# Side-chain substitutions in a minibinder against a HEPN domain protein

The binder covers a mostly helical surface of a HEPN domain-containing protein from Desulfobacterales, where aromatic side chains mix with polar and charged ones. It is a 78-residue minibinder that meets this surface with its second and third helices.

Target sequence: MPAKDKHLDIIDRNYKTLIHLSNPEPSDYTEWCIIIIYYMAFHYIQAYLDVNINEHPSSHAVLQNKIKNITQLKPLYGKYRQLEDDSRKARYEGQGFTIYSIRSDNLKNFQEIQNMIFTLLNIQDRQKYDLYKLFPLKRHS

Starting binder sequence: MKSKKEKLEKRAKKGKEKVKKYFKNKKSYQAKRFKKYIKHFLSLGIESIAKGDLEQAEYKINVAEQLMEIFKEDEKLQ

Co-folded model of the target and the binder:
């Protein structure tokens, strides 16, 4: 089984977990949602590295460096770092997050990474995940 | 018809055993948070089984299992 497909399968499992955490109300587990959103992005990057340079970085620092230095991934660096920083705050500092900030920051950064990786890998046999529907603003349906 | 209840009970029991084994002597803030929430979702799953709500039980157990997988992956990446 190609390592790319293994990463895409992991992303799908994380999406299903995110559905469970956000139902019925995402505000109860925002820190865990942030952590999962980051790992979905992490595995999209890993899928790219597997396909294009046959690499499987074993540390967050090595993966950050690859994003920074690979021309086609470089536009994602700031977006990936923001997701990673929030994930670390959620894991190590217990910082809370609002639905508004998740939608305006984390979902936006994730969507941009997902869109870019789908394009770069020409992914045609998987769906893109719409995370915005999991974090509704009740007053803005 | 296989018993979905029995399958979920087995998964929850195995999850509780994994928590005891994997978190033994782990003292980091991150390990304590993962342990706390994995146990929390397993307990909610068991409560749902007792209420006969197998759909909710499966949701809670799925979350616990995925949090365990994330913890294990994060340890490898350290």
């Amino acid at each position: 089984m190609p390592a790319k497909d293994k990463h895409l399968d992991i992303i799908d499992r994380n999406y299903k977990t995110l559905i469970h955490l956000s139902n019925p109300e995402p505000s109860d587990y925002t820190e865990w949602c942030i952590i999962i959103i980051y790992y979905m992005a992490f595995h999209y990057i890993q899928a790219y590295l597997d396909v294009n340079i046959n690499e499987h970085p074993s540390s967050h620092a090595v993966l950050q460096n690859k994003i920074k230095n690979i021309t086609q991934l470089k536009p994602l660096y700031g977006k990936y770092r923001q997701l990673e920083d929030d994930s670390r705050k959620a894991r190590y500092e217990g910082q809370g997050f609002t639905i508004y900030s998740i939608r305006s920051d984390n979902l936006k950064n994730f969507q941009e990474i997902q869109n870019m990786i789908f394009t770069l890998l020409n992914i045609q046999d998987r769906q893109k995940y719409d995370l915005y529907k999991l974090f509704p603003l009740k007053r803005h349906s | 018809m296989k018993s979905k209840k029995e399958k979920l009970e087995k998964r929850a029991k195995k999850g509780k055993e994994k928590v005891k084994k994997y978190f033994k002597n782990k003292k980091s803030y991150q390990a304590k948070r993962f342990k706390k929430y994995i146990k929390h979702f397993l307990s909610l799953g068991i409560e749902s089984i007792a209420k006969g709500d197998l759909e909710q039980a499966e949701y809670k157990i799925n979350v616990a299992e995925q949090l365990m997988e994330i913890f294990k992956e994060d340890e490898k990446l350290q």

All structures are computed, and the effect of each change is inferred from structure prediction rather than measured. Each variant is built on and compared with the working design, the best so far. Target residues are labelled as such; all others belong to the binder.

## Gln30Tyr and Tyr59Trp

Gln30Tyr with Tyr59Trp is predicted to be harmful. In helix 2, Tyr30 rests against target Arg91 and Tyr92 but lacks the glutamine's hydrogen bond to the latter. In helix 3, Trp59 keeps the contact with target His20. The lost bond may matter, but neither substitution is isolated.

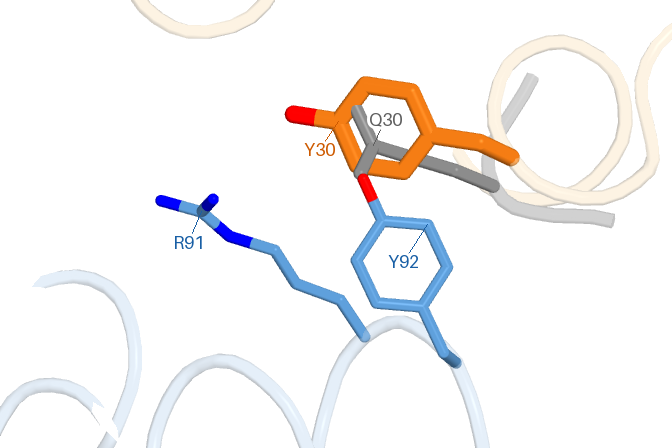
Gln30Tyr beside target Arg91 and Tyr92, with the old side chain gray, the new one orange and target residues blue. Each close-up shows one of several predicted models, with close polar atoms joined by dashes; the text follows the consensus of the predictions, so the two can differ.

## Tyr59Arg and Ile70Tyr

The predicted effect of Tyr59Arg with Ile70Tyr is strongly negative, and no reliable complex emerges. The original residues touch target His20 and Tyr39, respectively. A tyrosine ring may be too bulky for the space Ile70 fills, although the arginine could also be responsible.

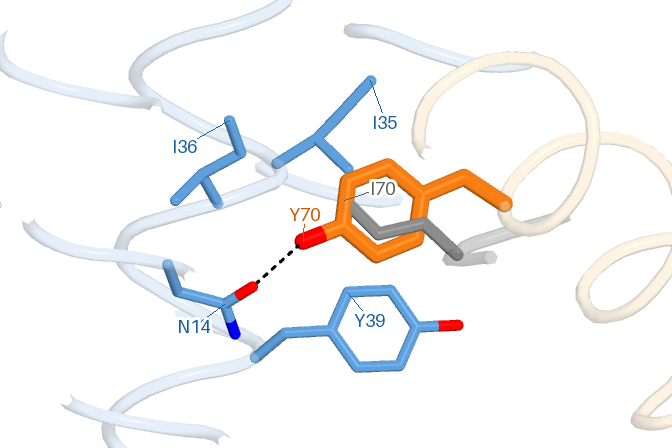
Ile70Tyr with target Asn14, Ile35, Ile36 and Tyr39.

## Gln30Glu, Tyr37Leu, Tyr59Ile and Leu77Asn

The variant carrying Gln30Glu, Tyr37Leu, Tyr59Ile and Leu77Asn underperforms in silico. The first three positions keep their partners. Near the end of helix 3, Asn77 gains a backbone hydrogen bond with target His60 but loses Leu77's contact with target Ser58 and Ser59. A polar amide may cover this loop less well, though contacts also change elsewhere.

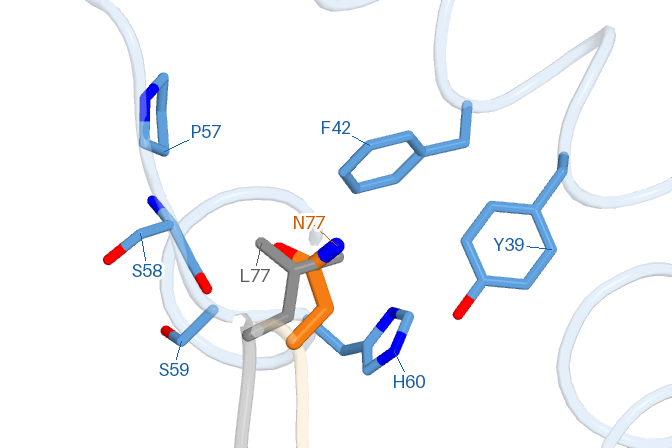
Leu77Asn with target Tyr39, Phe42 and Pro57 through His60.

## Phe34Glu

Phe34Glu is computed to be highly unfavorable. It trades packing against target Trp32 for a salt bridge with target Arg91, while binder Tyr29 loses touch with target Arg91 and Tyr92. The ion pair apparently cannot replace a nonpolar ring against the tryptophan.

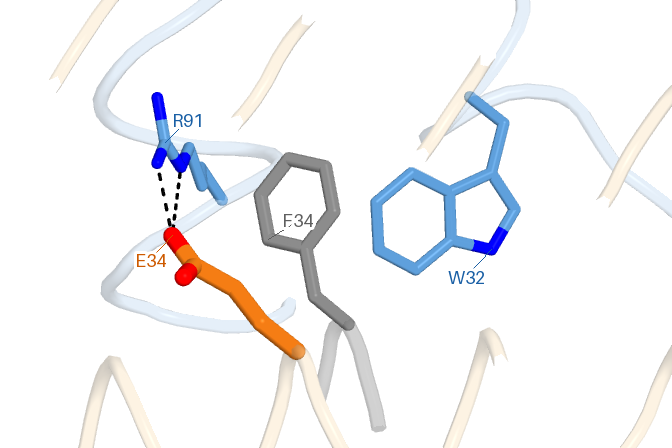
Phe34Glu with target Trp32 and Arg91.

## Tyr59Asn and Gln66Ser

Tyr59Asn with Gln66Ser is predicted to be harmless but brings no gain, so the working design stays. Asn59 still meets target His20, suggesting that a ring is unnecessary there. The shorter Ser66 hydrogen-bonds to target Thr17 instead of target Asn14, preserving a polar link.

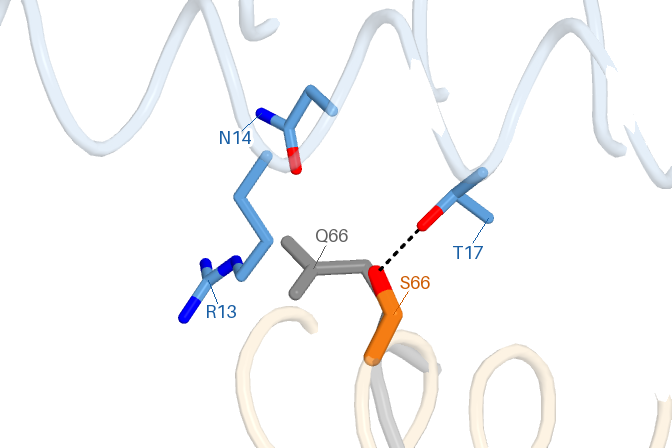
Gln66Ser with target Arg13, Asn14 and Thr17.

## Gln30Asn, Arg33Phe, Val63Gly and Leu77His

Together, Gln30Asn, Arg33Phe, Val63Gly and Leu77His have a strongly negative predicted effect, leaving the binder's placement uncertain. Arg33 only grazes the target around Trp32 and Arg91, while Val63 lies against target Thr17, His20 and Leu21. Glycine removes that side chain and tends to weaken helices, but the cause cannot be singled out.

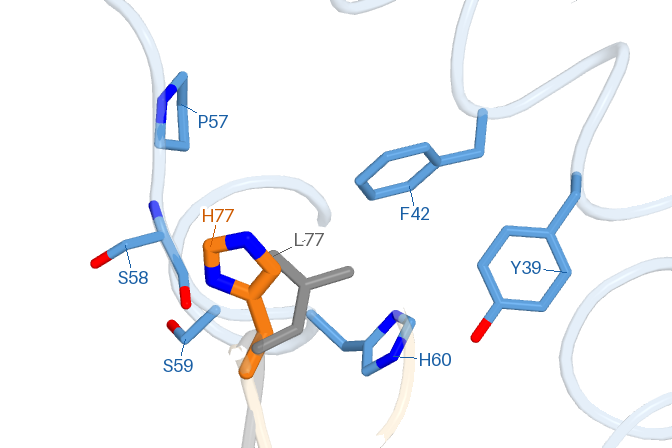
Leu77His, laid onto the earlier design's pose, with target Tyr39, Phe42 and Pro57 through His60.

## Arg33Ala and Phe34Asn

Arg33Ala with Phe34Asn underperforms severely in silico and yields no dependable pose. Both substitutions shrink side chains facing target Trp32. Losing the Phe34 ring is a plausible cause, as with Phe34Glu, but losing the arginine may also contribute.

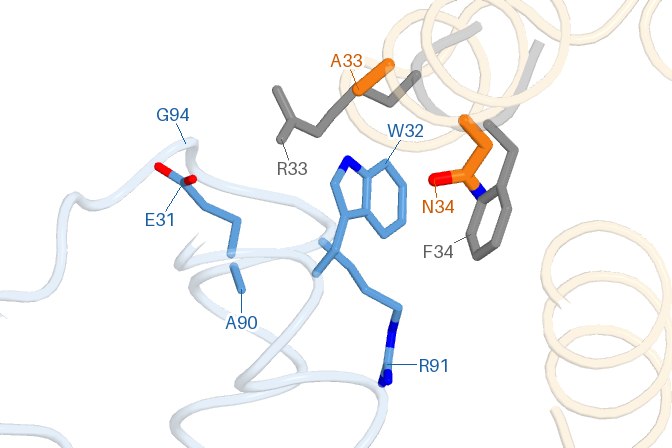
Arg33Ala and Phe34Asn with target Glu31, Trp32, Ala90, Arg91 and Gly94.

## Asn62Leu

Asn62Leu is predicted to be helpful and enters the working design. Asn62, in helix 3, only brushes target His20, and Leu62 makes no consistent target contact, so the contacts do not explain the gain. Leucine's greater preference for helices is one possible reason.

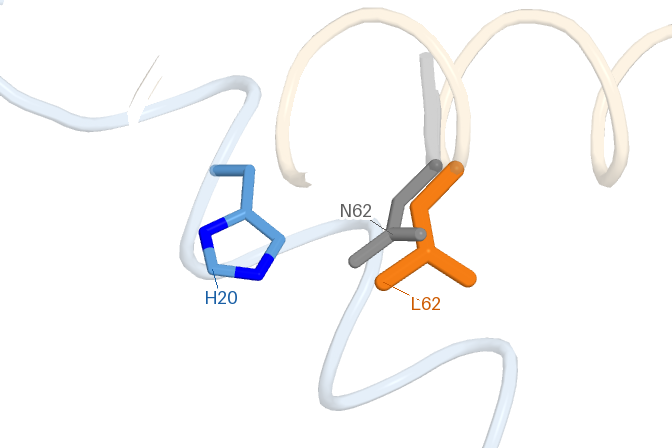
Asn62Leu near target His20.

## Glu73Arg and Leu77Met

Glu73Arg with Leu77Met is computed to be favorable, and both are carried forward. Arg73 gives up the glutamate's hydrogen bond to target His43 but lies against target Tyr39, Phe42 and His43. Met77 keeps the leucine's partners and also reaches target Pro57. Long, flexible side chains seem to cover this patch more fully. Elsewhere, Arg33 gains a hydrogen bond to the backbone of target Ala90.

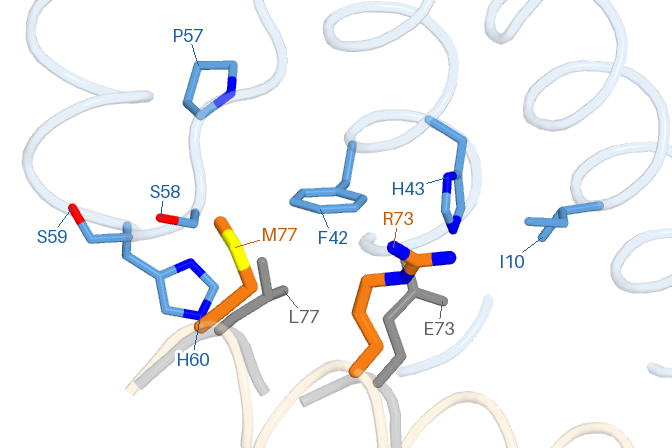
Leu77Met and Glu73Arg with target Ile10, Phe42, His43 and Pro57 through His60.

## Phe41Leu, Tyr59Trp, Arg73Ala and Met77Val

Combining Phe41Leu, Tyr59Trp, Arg73Ala and Met77Val is predicted to be very harmful. The binder shifts, and Leu41 meets target His20 instead of target Leu21 and Tyr29. Trp59 adds target Lys16, but Ala73 hardly reaches the target and Val77 retains only target Ser59 and His60. The shortened side chains probably surrender too much packing.

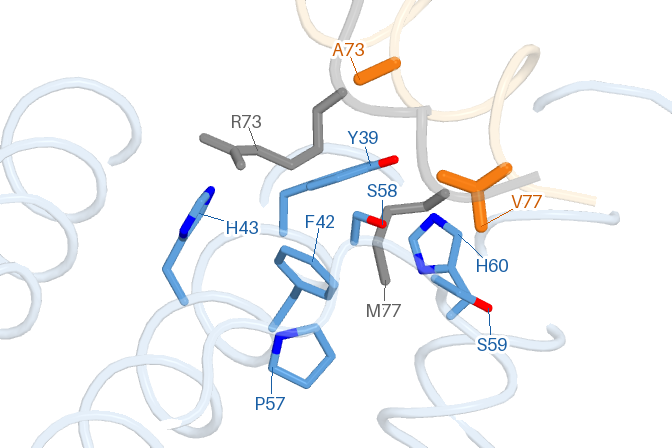
Met77Val and Arg73Ala with target Tyr39, Phe42, His43 and Pro57 through His60.

## Gln66Lys and Glu69Ala

For Gln66Lys with Glu69Ala, the predicted effect is sharply negative, with no trustworthy binding pose. In the working design, Gln66 hydrogen-bonds to target Arg13 and Asn14, and Glu69 forms a salt bridge with that arginine. Removing the acid while adding a positive charge nearby plausibly turns attraction into repulsion.

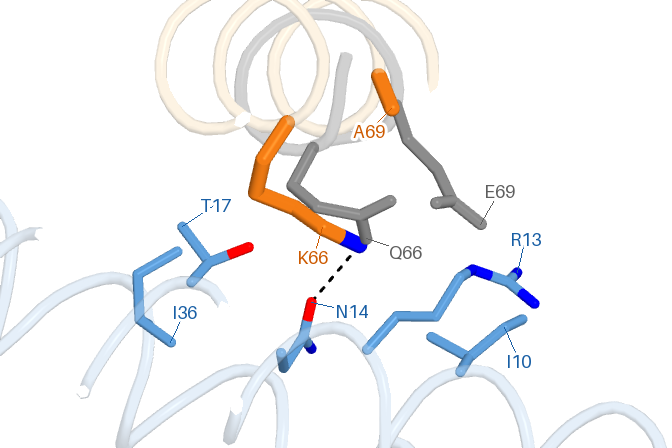
Gln66Lys and Glu69Ala with target Ile10, Arg13, Asn14, Thr17 and Ile36.

## Tyr37Ile and Leu67Ile

Tyr37Ile with Leu67Ile outperforms the working design in silico and replaces it. Ile37 still meets target Tyr29 and Trp32, Ile67 still meets target Trp32, and Ile70 gains contact with target Ile36. The compact side chains may let the helices settle closer, though neither can be credited alone.

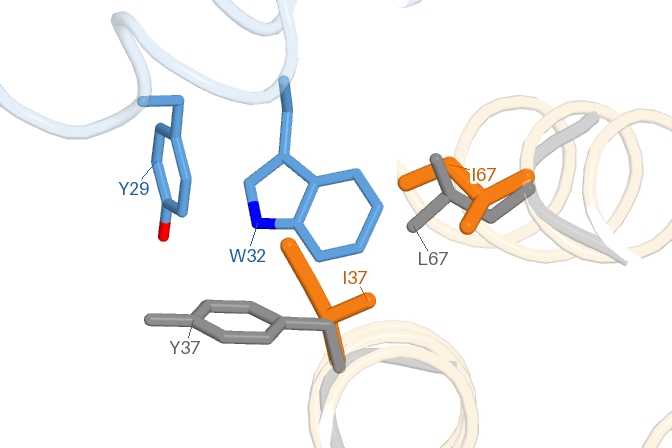
Tyr37Ile and Leu67Ile with target Tyr29 and Trp32.

## Ile37Gln, Lys60Asp, Val63Ala and Met77Leu

The set Ile37Gln, Lys60Asp, Val63Ala and Met77Leu is computed to be unfavorable. Gln37 adds a hydrogen bond to target Trp32. Asp60 keeps the lysine's hydrogen bond to target His20 but not its packing, Ala63 withdraws from the surface, and Leu77 no longer reaches target Pro57. The added bond apparently fails to offset the reduced packing.

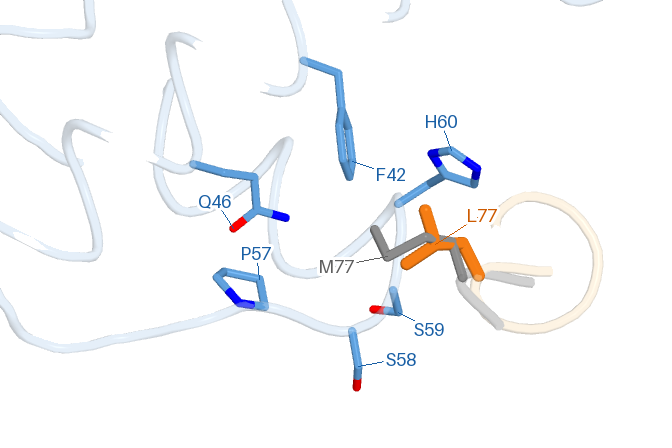
Met77Leu with target Phe42, Gln46 and Pro57 through His60.

## Lys16Arg, Tyr59Lys, Val63Ala and Ile67Leu

Lys16Arg, Tyr59Lys, Val63Ala and Ile67Leu together have a positive predicted effect, and all are retained. Arg16, in helix 1, has no stable target contact, and Lys59 takes over the packing against target His20. Ala63 and the restored Leu67 touch the target only lightly, while Gln30 and Phe34 engage target Arg91 and Asp74 hydrogen-bonds to target His60. A small reseating may explain the gain. Val63Ala also appears in the preceding variant, so it does not decide the outcome alone.

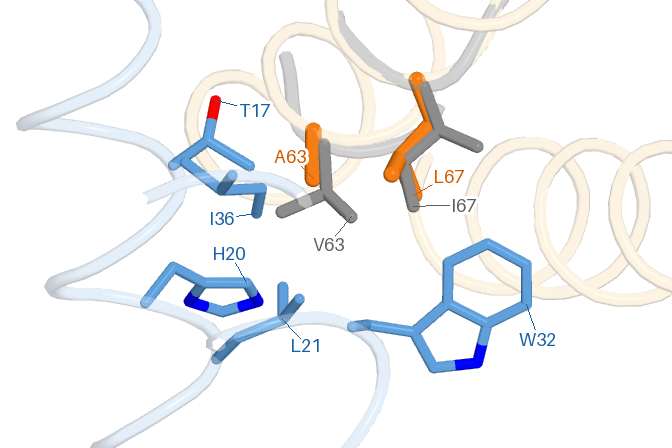
Val63Ala and Ile67Leu with target Thr17, His20, Leu21, Trp32 and Ile36.

## Phe34Glu, Phe41Trp, Leu67Gly and Asp74Leu

The variant with Phe34Glu, Phe41Trp, Leu67Gly and Asp74Leu underperforms badly in silico and cannot be placed reliably. Leucine cannot reproduce Asp74's hydrogen bonds to target Tyr39 and His60 or its salt bridge with target Arg91. However, Phe34Glu is already damaging alone, and a larger ring at 41 or a helical glycine at 67 could add to the loss.

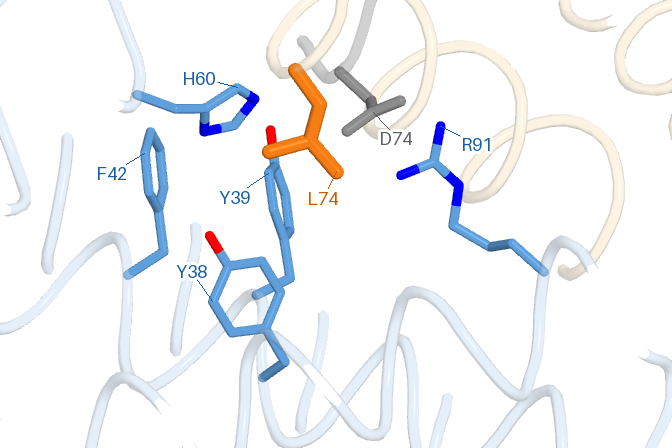
Asp74Leu with target Tyr38, Tyr39, Phe42, His60 and Arg91.

## Arg33Leu

Arg33Leu is predicted to be very harmful, and no convincing complex forms. In the working design, Arg33 lies against target Trp32 and hydrogen-bonds to the backbone of target Ala90 and Arg91. Leucine offers nonpolar surface but no side-chain hydrogen-bond donor, which probably accounts for the loss.

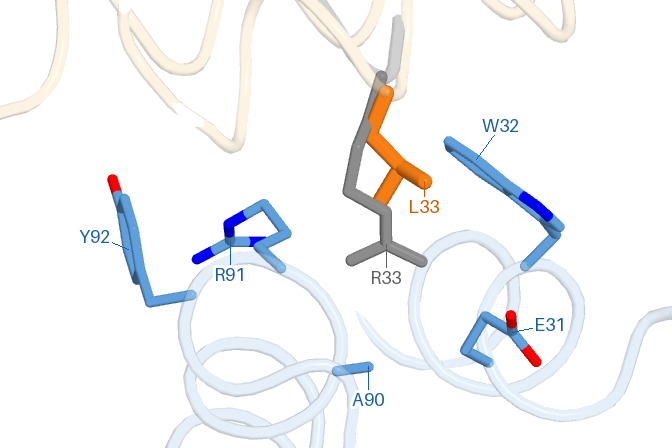
Arg33Leu with target Glu31, Trp32, Ala90, Arg91 and Tyr92.

## Tyr29His and Gln56Leu

Tyr29His with Gln56Leu is computed to be neutral and is not adopted. His29 preserves ring packing against target Tyr92, and position 56 remains marginal to target His20. Gln30 loses its contacts with target Tyr92 at no evident cost, suggesting some tolerance at this edge.

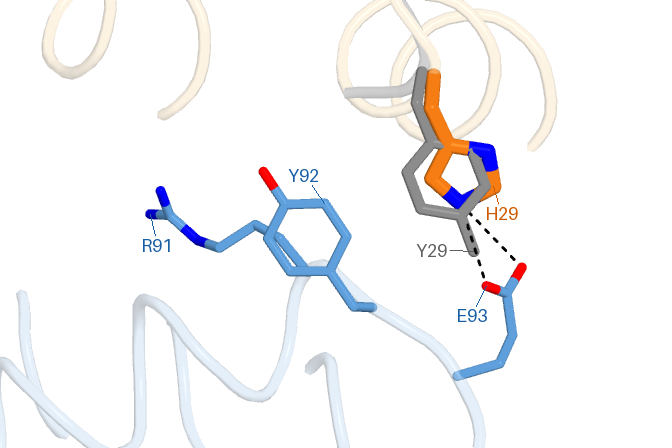
Tyr29His with target Arg91, Tyr92 and Glu93.

## Arg33Trp

Arg33Trp has a strongly negative predicted effect, with the binder's position unresolved. The rigid indole probably cannot reproduce arginine's reach from target Trp32 to the backbone of target Ala90 and Arg91. Alongside the leucine result, this suggests that nonpolar bulk is insufficient here.

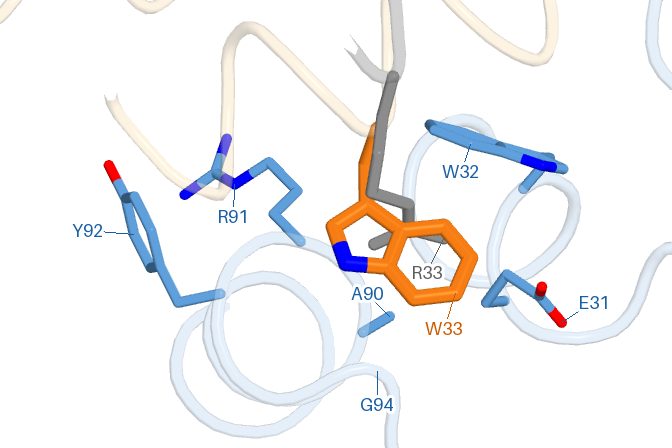
Arg33Trp with target Glu31, Trp32, Ala90, Arg91, Tyr92 and Gly94.

## The final design

Final binder sequence: MKSKKEKLEKRAKKGREKVKKYFKNKKSYQAKRFKKIIKHFLSLGIESIAKGDLEQAEKKILAAEQLMEIFKRDEKMQ

The best design differs from the start by Lys16Arg, Tyr37Ile, Tyr59Lys, Asn62Leu, Val63Ala, Glu73Arg and Leu77Met. It far outperforms the start in silico, and its interface is predicted with confidence. In this complex, Leu62 rests against target Arg13 and Lys16.

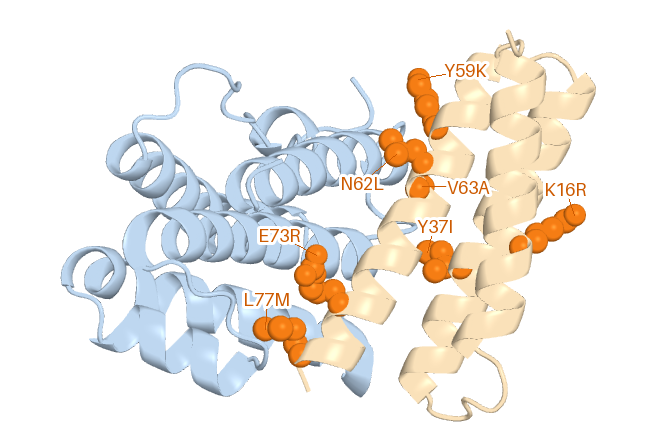
The whole final complex, with the target pale blue, the binder pale orange and side chains that differ from the start as orange spheres.

## What this target wants from a binder

On helix 2, the predictions favor arginine at 33, bonding to the backbone of target Ala90 and Arg91, and phenylalanine at 34, against target Trp32. These have the clearest support from single substitutions. Nonpolar Ile37 and Phe41 suit the patch formed by target Leu21, Tyr29 and Trp32.

On helix 3, they favor leucine at 62, a compact nonpolar residue at 70 and long side chains at 73 and 77, covering target Phe42, His43 and Pro57 through His60. Polar partners for target Arg13 at 66 and 69 appear worth keeping, as does Asp74 beside target Tyr39, His60 and Arg91. Except at 62, these preferences rest on grouped substitutions. Positions 29, 56 and 59 appear more tolerant.

The predictions argue against nonpolar replacements for Arg33, an acid at 34, shortening 73 and 77 together, and making the surface opposite target Arg13 more positive.